# Reading a nanobody interface with a DUF4125 family protein

The target is a DUF4125 family protein from Phascolarctobacterium: MQRNEIMQRIIDLETEMFMSVNAEEAVPANTIPAFKEMRRMTYSVLSDKTVALWLCDLETAKKDGRNVMTEKYALIGDQIPTLRDNPQIERIVDIEEKWMNELAFKYPHAVKRERANAELFRKYALCELQTWSPAAVNSYFEDIKKAMEEGRNLAEERYDNLYQNIGKGRLRDVEDSLK

The starting binder is a nanobody (VHH): QVQLVESGGGLVQAGGSLRLSCAASGLTNSNTFTAWFRRAPGKEREFVAAISSSGKSAYYADSVKGRFTISRDHAKNTVSLQMNSLRPEDTAVYYCAAVKYLFLNLIDDEGQYNYWGQGTRVTVSA

Predicted structure:
């Protein structure tokens, strides 16, 4: 299966789970396009191996009757305990925080809202990875280590990919437009 | 259905303290966050503080950090905002809000909050 097919399947599965995250109230339909773009951004920087492992995790979750979106949001709201004690998750999130702090310094206008929500960012990142299998987490950590060796900031790449996809250029162009 | 009712507003002198309460009816543990927002005369509504359903995670606007404390009483199904060292710029109508799930990691995005109270007025005199 090619990367683009894997990515489309991931987005389809996550959208299905997102739409059913609350059995009592439907998510507003107007949130679905933005949800899809944010998930595409999130995964746009992952290796083919990590993307494939995450698809496997999503398919396993669906087979087992689990909804990983419900798990993530329940973890964020402290409604359930952490699913595992995995120090790799904290190591990954420490690096992601460092990358976001670098962006806040370089692009203070473009990431103003993210800077104001830095504590929540850490919570979201930890809870996201809590839903991943150990194999997927380990593969993502290898992606992060490779990016660091190459002098890359994956948070910057995510935003560049998002803004280019919606026709706004790169993160630097967005910053320059806001001054 | 979820209904939120604020109480505890009033007139207080600068440097004073006030405690707001948000009573919820129909709320269950399914809401992930409860928050306080405020609207000063002639201004847009702004985020003040939020607390998770368990009460273990709390978030504050920079302007109130260190002066305000948000807390949850599970037995009474209430969320409180203790406001200390009040300043005239804290004068506003204070609104309690709740969200089933916070889909974006933007605690201060009022558009994500599904349920709102009618507000309670706080006036801080110089």
């Amino acid at each position: 299966m090619q990367r683009n097919e894997i990515m489309q399947r991931i987005i389809d599965l996550e959208t299905e789970m997102f739409m059913s995250v609350n059995a009592e109230e439907a998510v507003p339909a107007n949130t679905i396009p933005a949800f899809k773009e944010m998930r595409r951004m999130t995964y746009s920087v992952l290796s083919d191996k990590t993307v494939a492992l995450w698809l496997c995790d999503l398919e396993t979750a669906k087979k087992d009757g689990r909804n990983v979106m419900t798990e993530k949001y329940a973890l964020i709201g402290d409604q359930i305990p952490t699913l595992r004690d995995n120090p790799q998750i904290e190591r990954i999130v420490d690096i992601e925080e460092k990358w976001m702090n670098e962006l806040a310094f370089k692009y203070p206008h473009a990431v103003k809202r993210e800077r104001a929500n830095a504590e929540l960012f850490r919570k979201y990142a930890l809870c996201e990875l809590q839903t991943w299998s150990p194999a997927a987490v380990n593969s993502y950590f290898e992606d992060i280590k490779k990016a660091m060796e190459e002098g890359r900031n994956l948070a910057e790449e995510r935003y560049d990919n998002l803004y280019q996809n919606i026709g706004k250029g790169r993160l630097r162009d967005v910053e320059d437009s806001l001054k | 259905q979820v209904q939120l009712v604020e109480s505890g507003g009033g007139l207080v002198q600068a440097g004073g303290s006030l405690r707001l309460s948000c009573a919820a009816s129909g709320l269950t543990n399914s809401n992930t966050f409860t928050a306080w927002f405020r609207r000063a005369p002639g201004k847009e509504r702004e985020f003040v503080a939020a607390i998770s359903s368990s009460g273990k995670s709390a978030y504050y606007a920079d302007s109130v950090k260190g002066r305000f404390t948000i807390s949850r009483d599970h037995a009474k199904n209430t969320v409180s905002l203790q406001m200390n060292s009040l300043r005239p710029e804290d004068t506003a109508v204070y609104y309690c809000a709740a969200v089933k799930y916070l889909f974006l990691n933007l605690i201060d995005d009022e558009g994500q909050y599904n349920y709102w109270g009618q507000g309670t007025r706080v006036t801080v005199s110089a």

The site combines helices with two exposed stretches of target loop, one around N22, E24 and E25, the other around D78 and Q79. At the start, the binder's CDR1 and CDR2 loops meet target G77, D78 and Q79. Its CDR3 spans a largely nonpolar surface that includes target F18, Y73, L120 and Y124.

All structures and binding outcomes here are computed, and none has been tested by experiment. Numbering runs sequentially along each chain, with no antibody scheme. Each step modifies the best design so far, called the parent.

## Step 1: T32I+L106I+I107V

Does T32I+L106I+I107V strengthen binding to the target?

Prediction: No, binding stays about the same.

Binder residue 32 trades target G77 and Q79 for the ring of Y73. Binder residue 106 leaves target R113 and only grazes N117 and L120. The shorter V107 keeps its backbone hydrogen bond to target N117 but rests on A116 instead of L120. Gains and losses may cancel, and the starting design remains the parent.

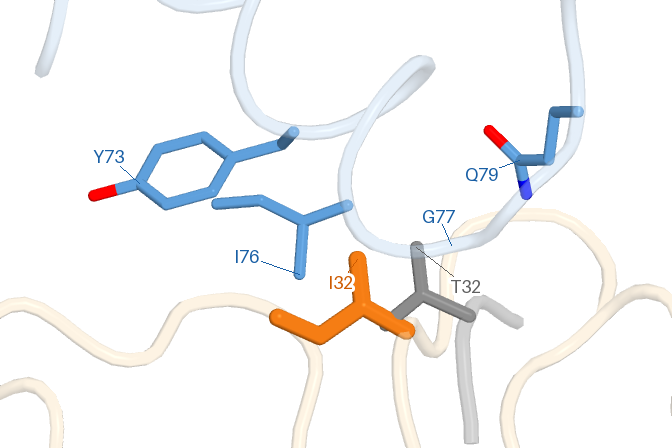
T32I beside target Y73, I76, G77 and Q79, with the old side chain gray, the new one orange and target residues blue. Here and below, any dashes link polar atoms that lie close in one sampled model; some don't hold up in repeat predictions, and the text doesn't count them.

## Step 2: F33S+S54D

Does F33S+S54D compromise binding relative to the parent?

Prediction: Yes, it compromises it.

Binder F33 lies against target I76 and G77, whereas serine finds no lasting contact. Binder D54 brings a negative charge close to target D78, and the pose shifts. Lost packing and repulsion are both plausible causes, and neither substitution is kept.

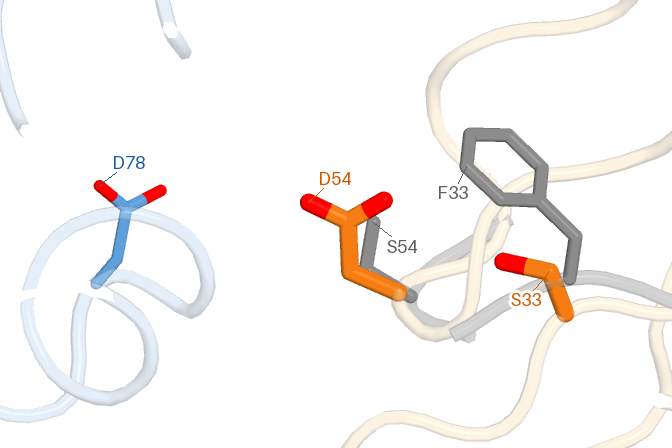
F33S+S54D near target D78, with the old binder laid onto the new pose.

## Step 3: S54T+Y59R+Y101W

Would you say S54T+Y59R+Y101W pushes affinity up or down?

Prediction: Down, and by a lot.

In the parent, S54 touches target D78, Y59 lies on target E119 and L120, and Y101 meets target V21, N22 and Y73. The variant cannot be placed reliably on the target, so there are no new contacts to explain the drop. The parent stays.

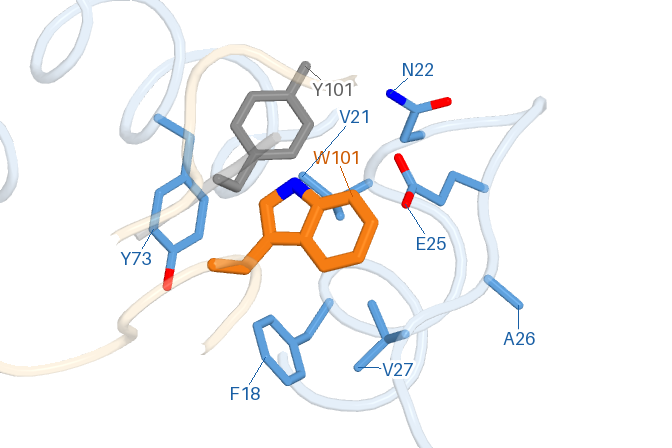
Y101W with nearby target residues, including V21, N22 and Y73.

## Step 4: T32I+L106V

Does T32I+L106V make the binder hold more tightly?

Prediction: Yes, it strengthens binding.

Binder I32 again leaves target G77 and Q79 for Y73, a suitable partner for a nonpolar side chain. V106 gives up target R113 and brushes N117 and L120. Elsewhere, binder F33 gains target L120, and S53 hydrogen-bonds to target Q79.

Step 1 shares these changes, so the difference presumably lies in having valine at 106, retaining I107, or both. This design becomes the parent.

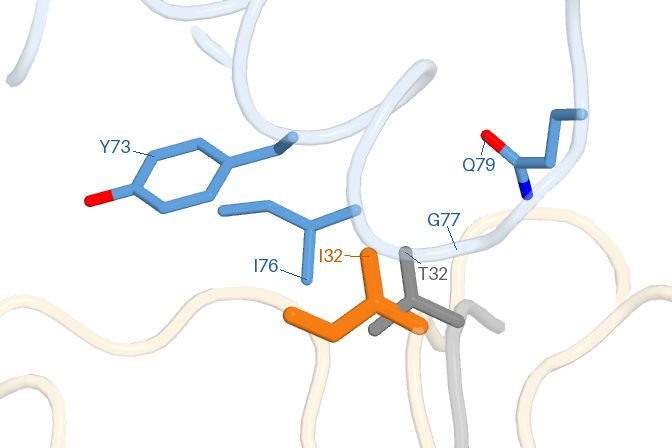
T32I among target Y73, I76, G77 and Q79.

## Step 5: F103L+N105P

Does F103L+N105P cost the parent any binding?

Prediction: Yes, binding is compromised.

In this parent, binder F103 sits against target T31, A34 and F35, while leucine touches F18 and F35. P105 keeps target Y124 and adds L120 and F121. However, the binder's framework loses its contacts with target R115, including a salt bridge from D62, which may offset the added packing. The pair is dropped.

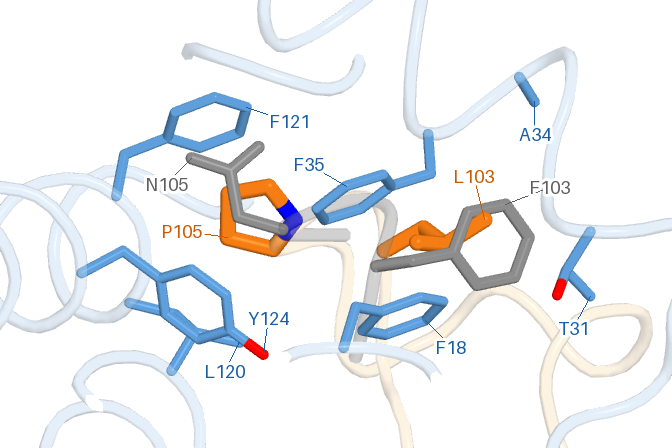
F103L+N105P with target F18, T31, A34, F35, L120, F121 and Y124.

## Step 6: S54G

Which way do you expect S54G to move affinity?

Prediction: Up.

Binder G54 gives up serine's contacts with target D78 but keeps the backbone-to-backbone hydrogen bond to G77. Binder I107 also gains packing against target L120. Glycine permits backbone angles that other residues resist, so it may let CDR2 settle with less strain. As the only substitution, it earns the credit and joins the parent.

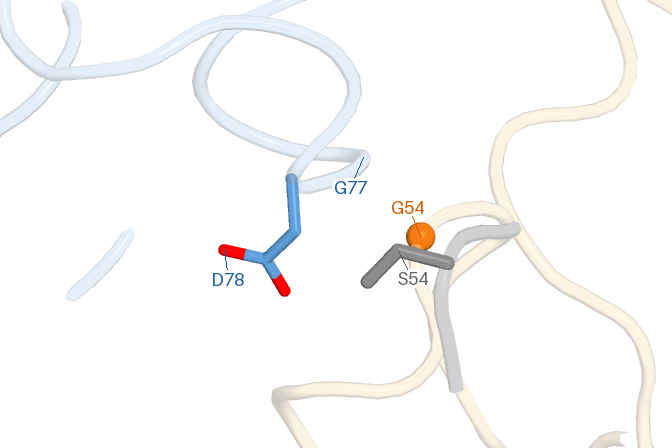
S54G next to target G77 and D78.

## Step 7: N29S+S53G

Does N29S+S53G strengthen binding?

Prediction: No, it stays about level.

Binder residue 29 keeps its backbone hydrogen bond with target Q79. G53 retains the backbone pairing with target G77 but loses the serine's hydrogen bonds to G77 and Q79. New contacts from binder L27 and N31 may compensate. The parent is unchanged.

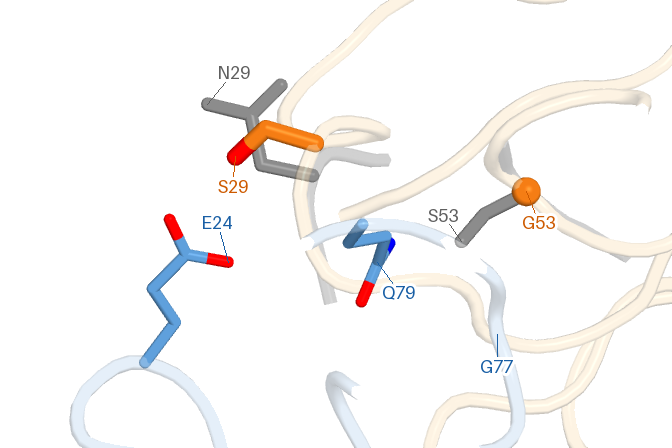
N29S+S53G with target E24, G77 and Q79.

## Step 8: N29S+K56R+Y101F

Does N29S+K56R+Y101F compromise binding?

Prediction: No, it matches the parent.

Binder S29 preserves the bond with target Q79, and R56 leans on target D78 as lysine does. F101 loses target N22 but holds V21 and Y73. These conservative substitutions seem to leave the interface much as it is, and none is adopted here.

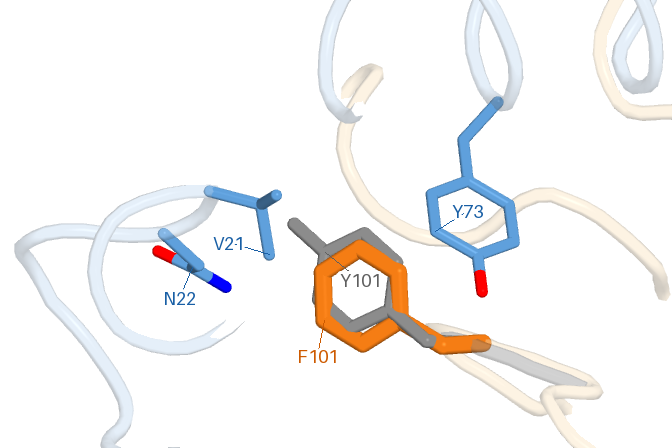
Y101F beside target V21, N22 and Y73.

## Step 9: I107Y

What is your view: does I107Y raise or lower affinity?

Prediction: It lowers it.

Binder I107 fits against target A116 and L120. Tyrosine keeps L120, adds packing on N117 and hydrogen-bonds to the A116 backbone. Yet binder Y59 loses target L120, and binder D62 and K65 lose target R115. The larger ring may win its contacts by displacing its neighbours, and isoleucine stays.

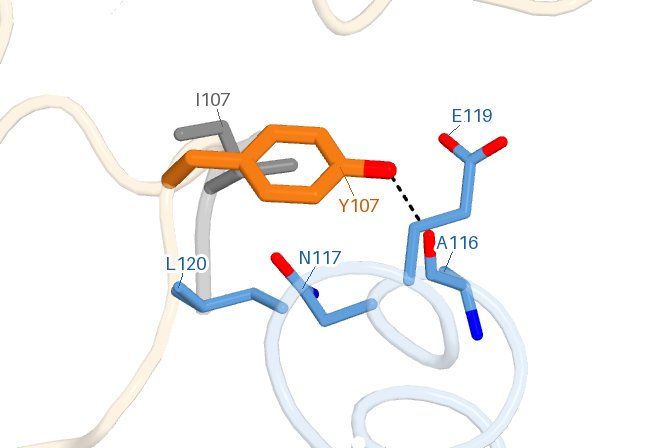
I107Y with target A116, N117, E119 and L120.

## Step 10: S30R+N105D

Does S30R+N105D tighten binding?

Prediction: No, binding is about the same.

Binder residue 30 exchanges a hydrogen bond to target N22 for a salt bridge with E24. D105 keeps target Y124 and adds L120. Charged groups pay to shed water, which may cancel the benefit of these contacts. The parent stands.

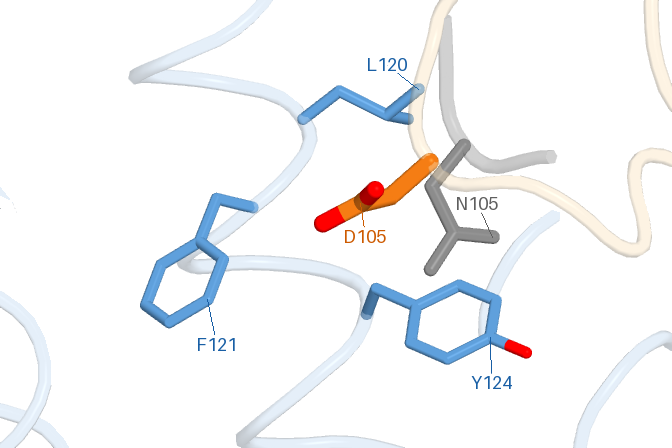
N105D beside target L120, F121 and Y124.

## Step 11: S52G+G54E+D108M

Does binding suffer with S52G+G54E+D108M?

Prediction: Yes, it does.

Binder G52 loses serine's packing on target G77 and D78 and its hydrogen bond to D78. E54 forfeits the backbone bond to target G77 and lies against Q79 and the acidic D78. M108 spreads over target E114, A116 and N117, where aspartate bonds only to N117. The disturbed CDR2 is a likely cause, though no substitution is isolated. All three are discarded.

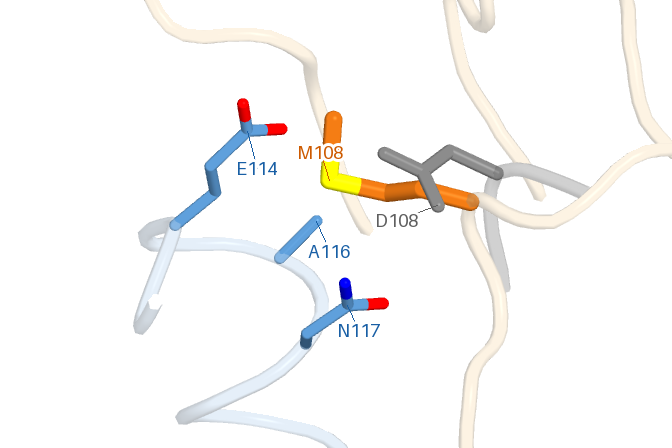
D108M with target E114, A116 and N117.

## Step 12: S52T

Would you expect S52T to push affinity up or down?

Prediction: Neither direction, it seems.

Threonine retains a hydroxyl and, like serine, touches target G77 and hydrogen-bonds to D78. The extra methyl appears to be tolerated without helping, so the parent keeps S52.

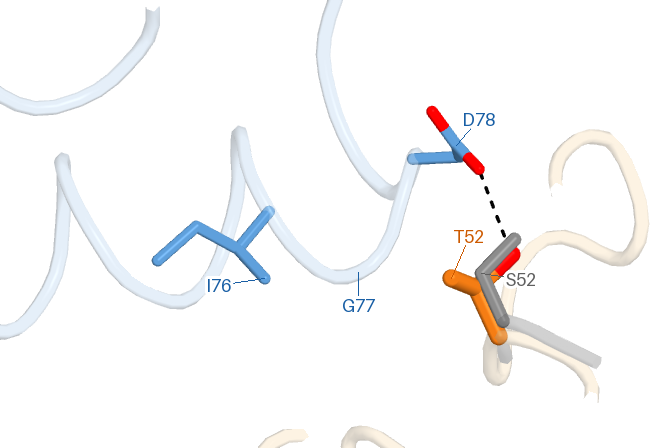
S52T beside target I76, G77 and D78.

## Step 13: S57Y+F103R

Does S57Y+F103R strengthen binding?

Prediction: No, binding gets weaker.

Binder Y57 replaces serine's hydrogen bonds to target D78 with packing, and bonds to target K123 instead. R103 keeps only target T31, losing F18, A34 and F35. A charged side chain probably suits that nonpolar patch poorly, although either substitution could be responsible. Neither is kept.

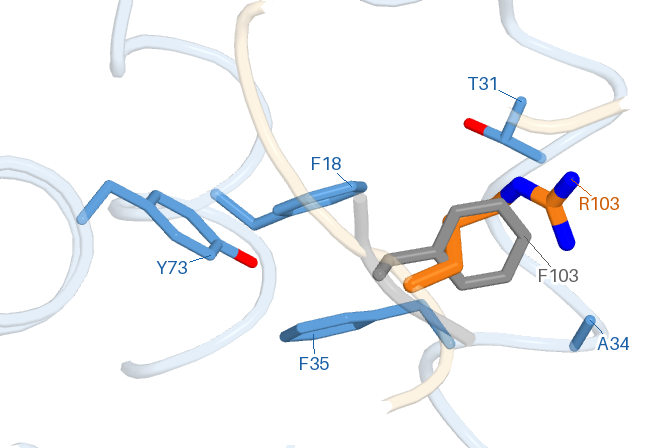
F103R among target F18, T31, A34, F35 and Y73.

## Step 14: F103Y+I107R

Does F103Y+I107R compromise binding relative to the parent?

Prediction: Yes, it weakens it.

Binder Y103 touches the same target residues as phenylalanine. R107 keeps target L120 but loses A116 and the backbone bond to N117, while binder L102 and N105 lose target Y124. This casts suspicion on the arginine, but burying the tyrosine hydroxyl could also cost something. The parent remains.

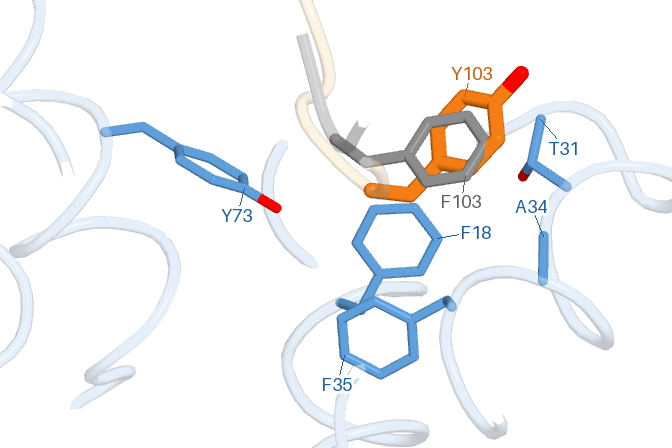
F103Y among target F18, T31, A34, F35 and Y73.

## Step 15: F103L+N105P

With G54 now in the parent, which way does F103L+N105P move affinity?

Prediction: Neither way, apparently.

Binder L103 again loses target T31 and A34 while touching F18 and F35, and P105 adds target L120 and F121. The salt bridge from binder D62 to target R115 goes again too. The contacts do not clearly explain why the pair fares better than in step 5, and it is not carried forward.

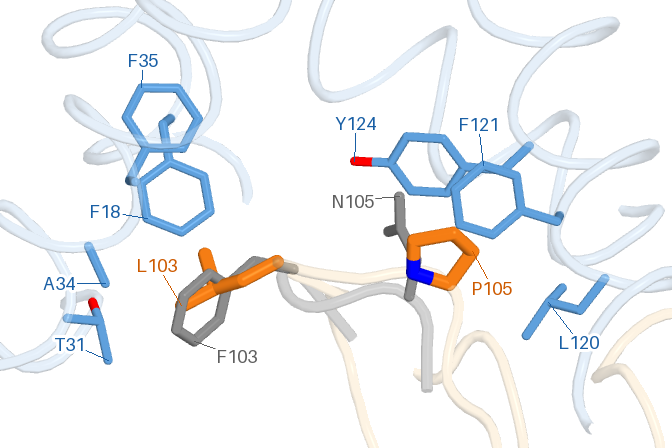
F103L+N105P beside target F18, T31, A34, F35, L120, F121 and Y124.

## Step 16: L27F+Y115L

Does L27F+Y115L improve binding?

Prediction: No, it stays about the same.

Neither leucine nor phenylalanine at binder position 27 makes a persistent contact here. L115 loses tyrosine's hydrogen bond to target E25, which suggests that this bond contributes little. The parent is retained.

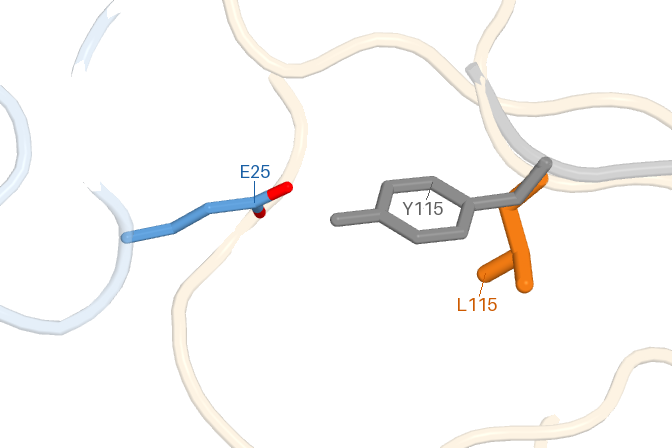
Y115L near target E25.

## Step 17: N31I+K56R+F103L

Does N31I+K56R+F103L compromise binding?

Prediction: No, it's an improvement.

Binder residue 31 goes from skimming target Q79 to a backbone hydrogen bond with it. R56 adds a salt bridge to target D78 and a hydrogen bond to its backbone, a combination suited to arginine's broad charged group. L103 loses target A34 but keeps F18, T31 and F35.

R56 forms neither bond in step 8, so its surroundings seem to matter, and no substitution can take sole credit. All three enter the parent.

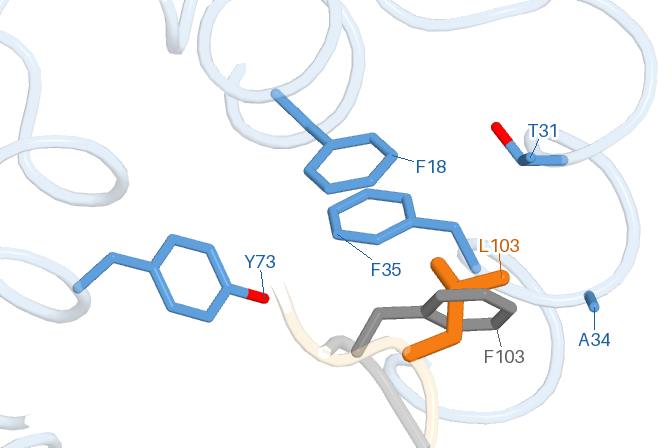
F103L among target F18, T31, A34, F35 and Y73.

## Step 18: Y101F

In your opinion, does Y101F send affinity up or down?

Prediction: Neither, it seems.

Binder F101 keeps target F18, V27 and Y73 and adds P28 and T31. As in step 8, the hydroxyl looks dispensable when the ring remains. The parent keeps Y101.

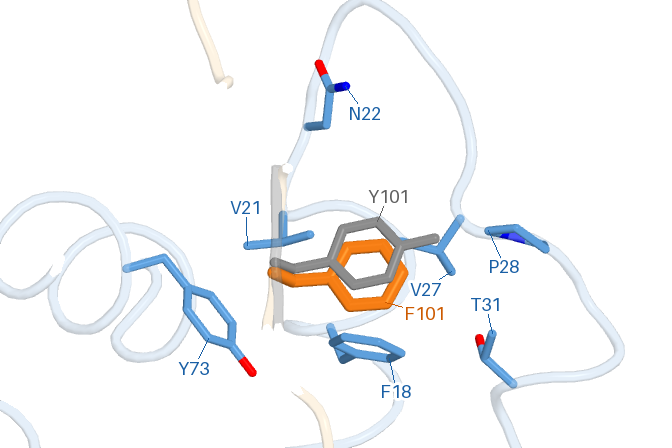
Y101F with nearby target residues, including F18, V27, P28, T31 and Y73.

## What this target wants

The best design overall comes from step 17: QVQLVESGGGLVQAGGSLRLSCAASGLTNSIIFTAWFRRAPGKEREFVAAISSGGRSAYYADSVKGRFTISRDHAKNTVSLQMNSLRPEDTAVYYCAAVKYLLLNVIDDEGQYNYWGQGTRVTVSA

It carries N31I+T32I+S54G+K56R+F103L+L106V. Its interface is modelled with confidence, and its predicted binding is far better than that of the starting design.

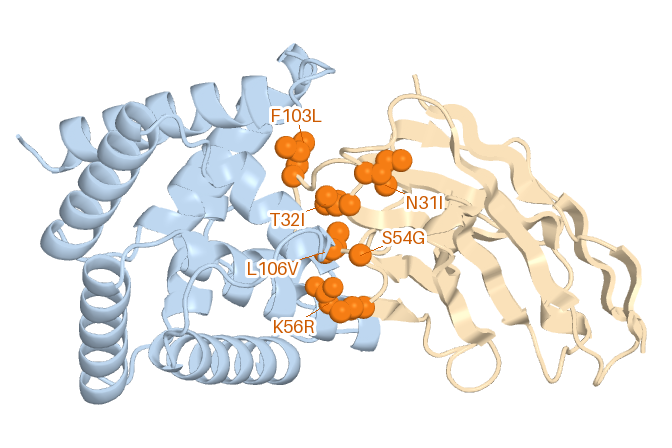
The whole final complex, with the target pale blue, the binder pale orange and side chains that differ from the start as orange spheres.

Along target G77, D78 and Q79, the predictions favor a compact CDR2 rich in hydrogen bonds. That means glycine at binder position 54, the only substitution to help on its own, small hydroxyl side chains at 52 and 57, and arginine at 56 in the company of I31 and L103.

On the target's helices, they favor nonpolar packing: binder I32 against target Y73, F33 against target I76 and L120, and leucine or phenylalanine at 103 against target F18 and F35. Tyrosine or phenylalanine serves at binder position 101, valine at 106 alongside I32, and isoleucine at 107.

The predictions argue against acidic residues at binder position 54 near target D78, stripping the side chains at 33 or 52, tyrosine at 57, and arginine or tyrosine at 103 or 107. The steepest predicted loss comes with S54T+Y59R+Y101W. Apart from I107Y, these warnings rest on combined substitutions, so each is an inference.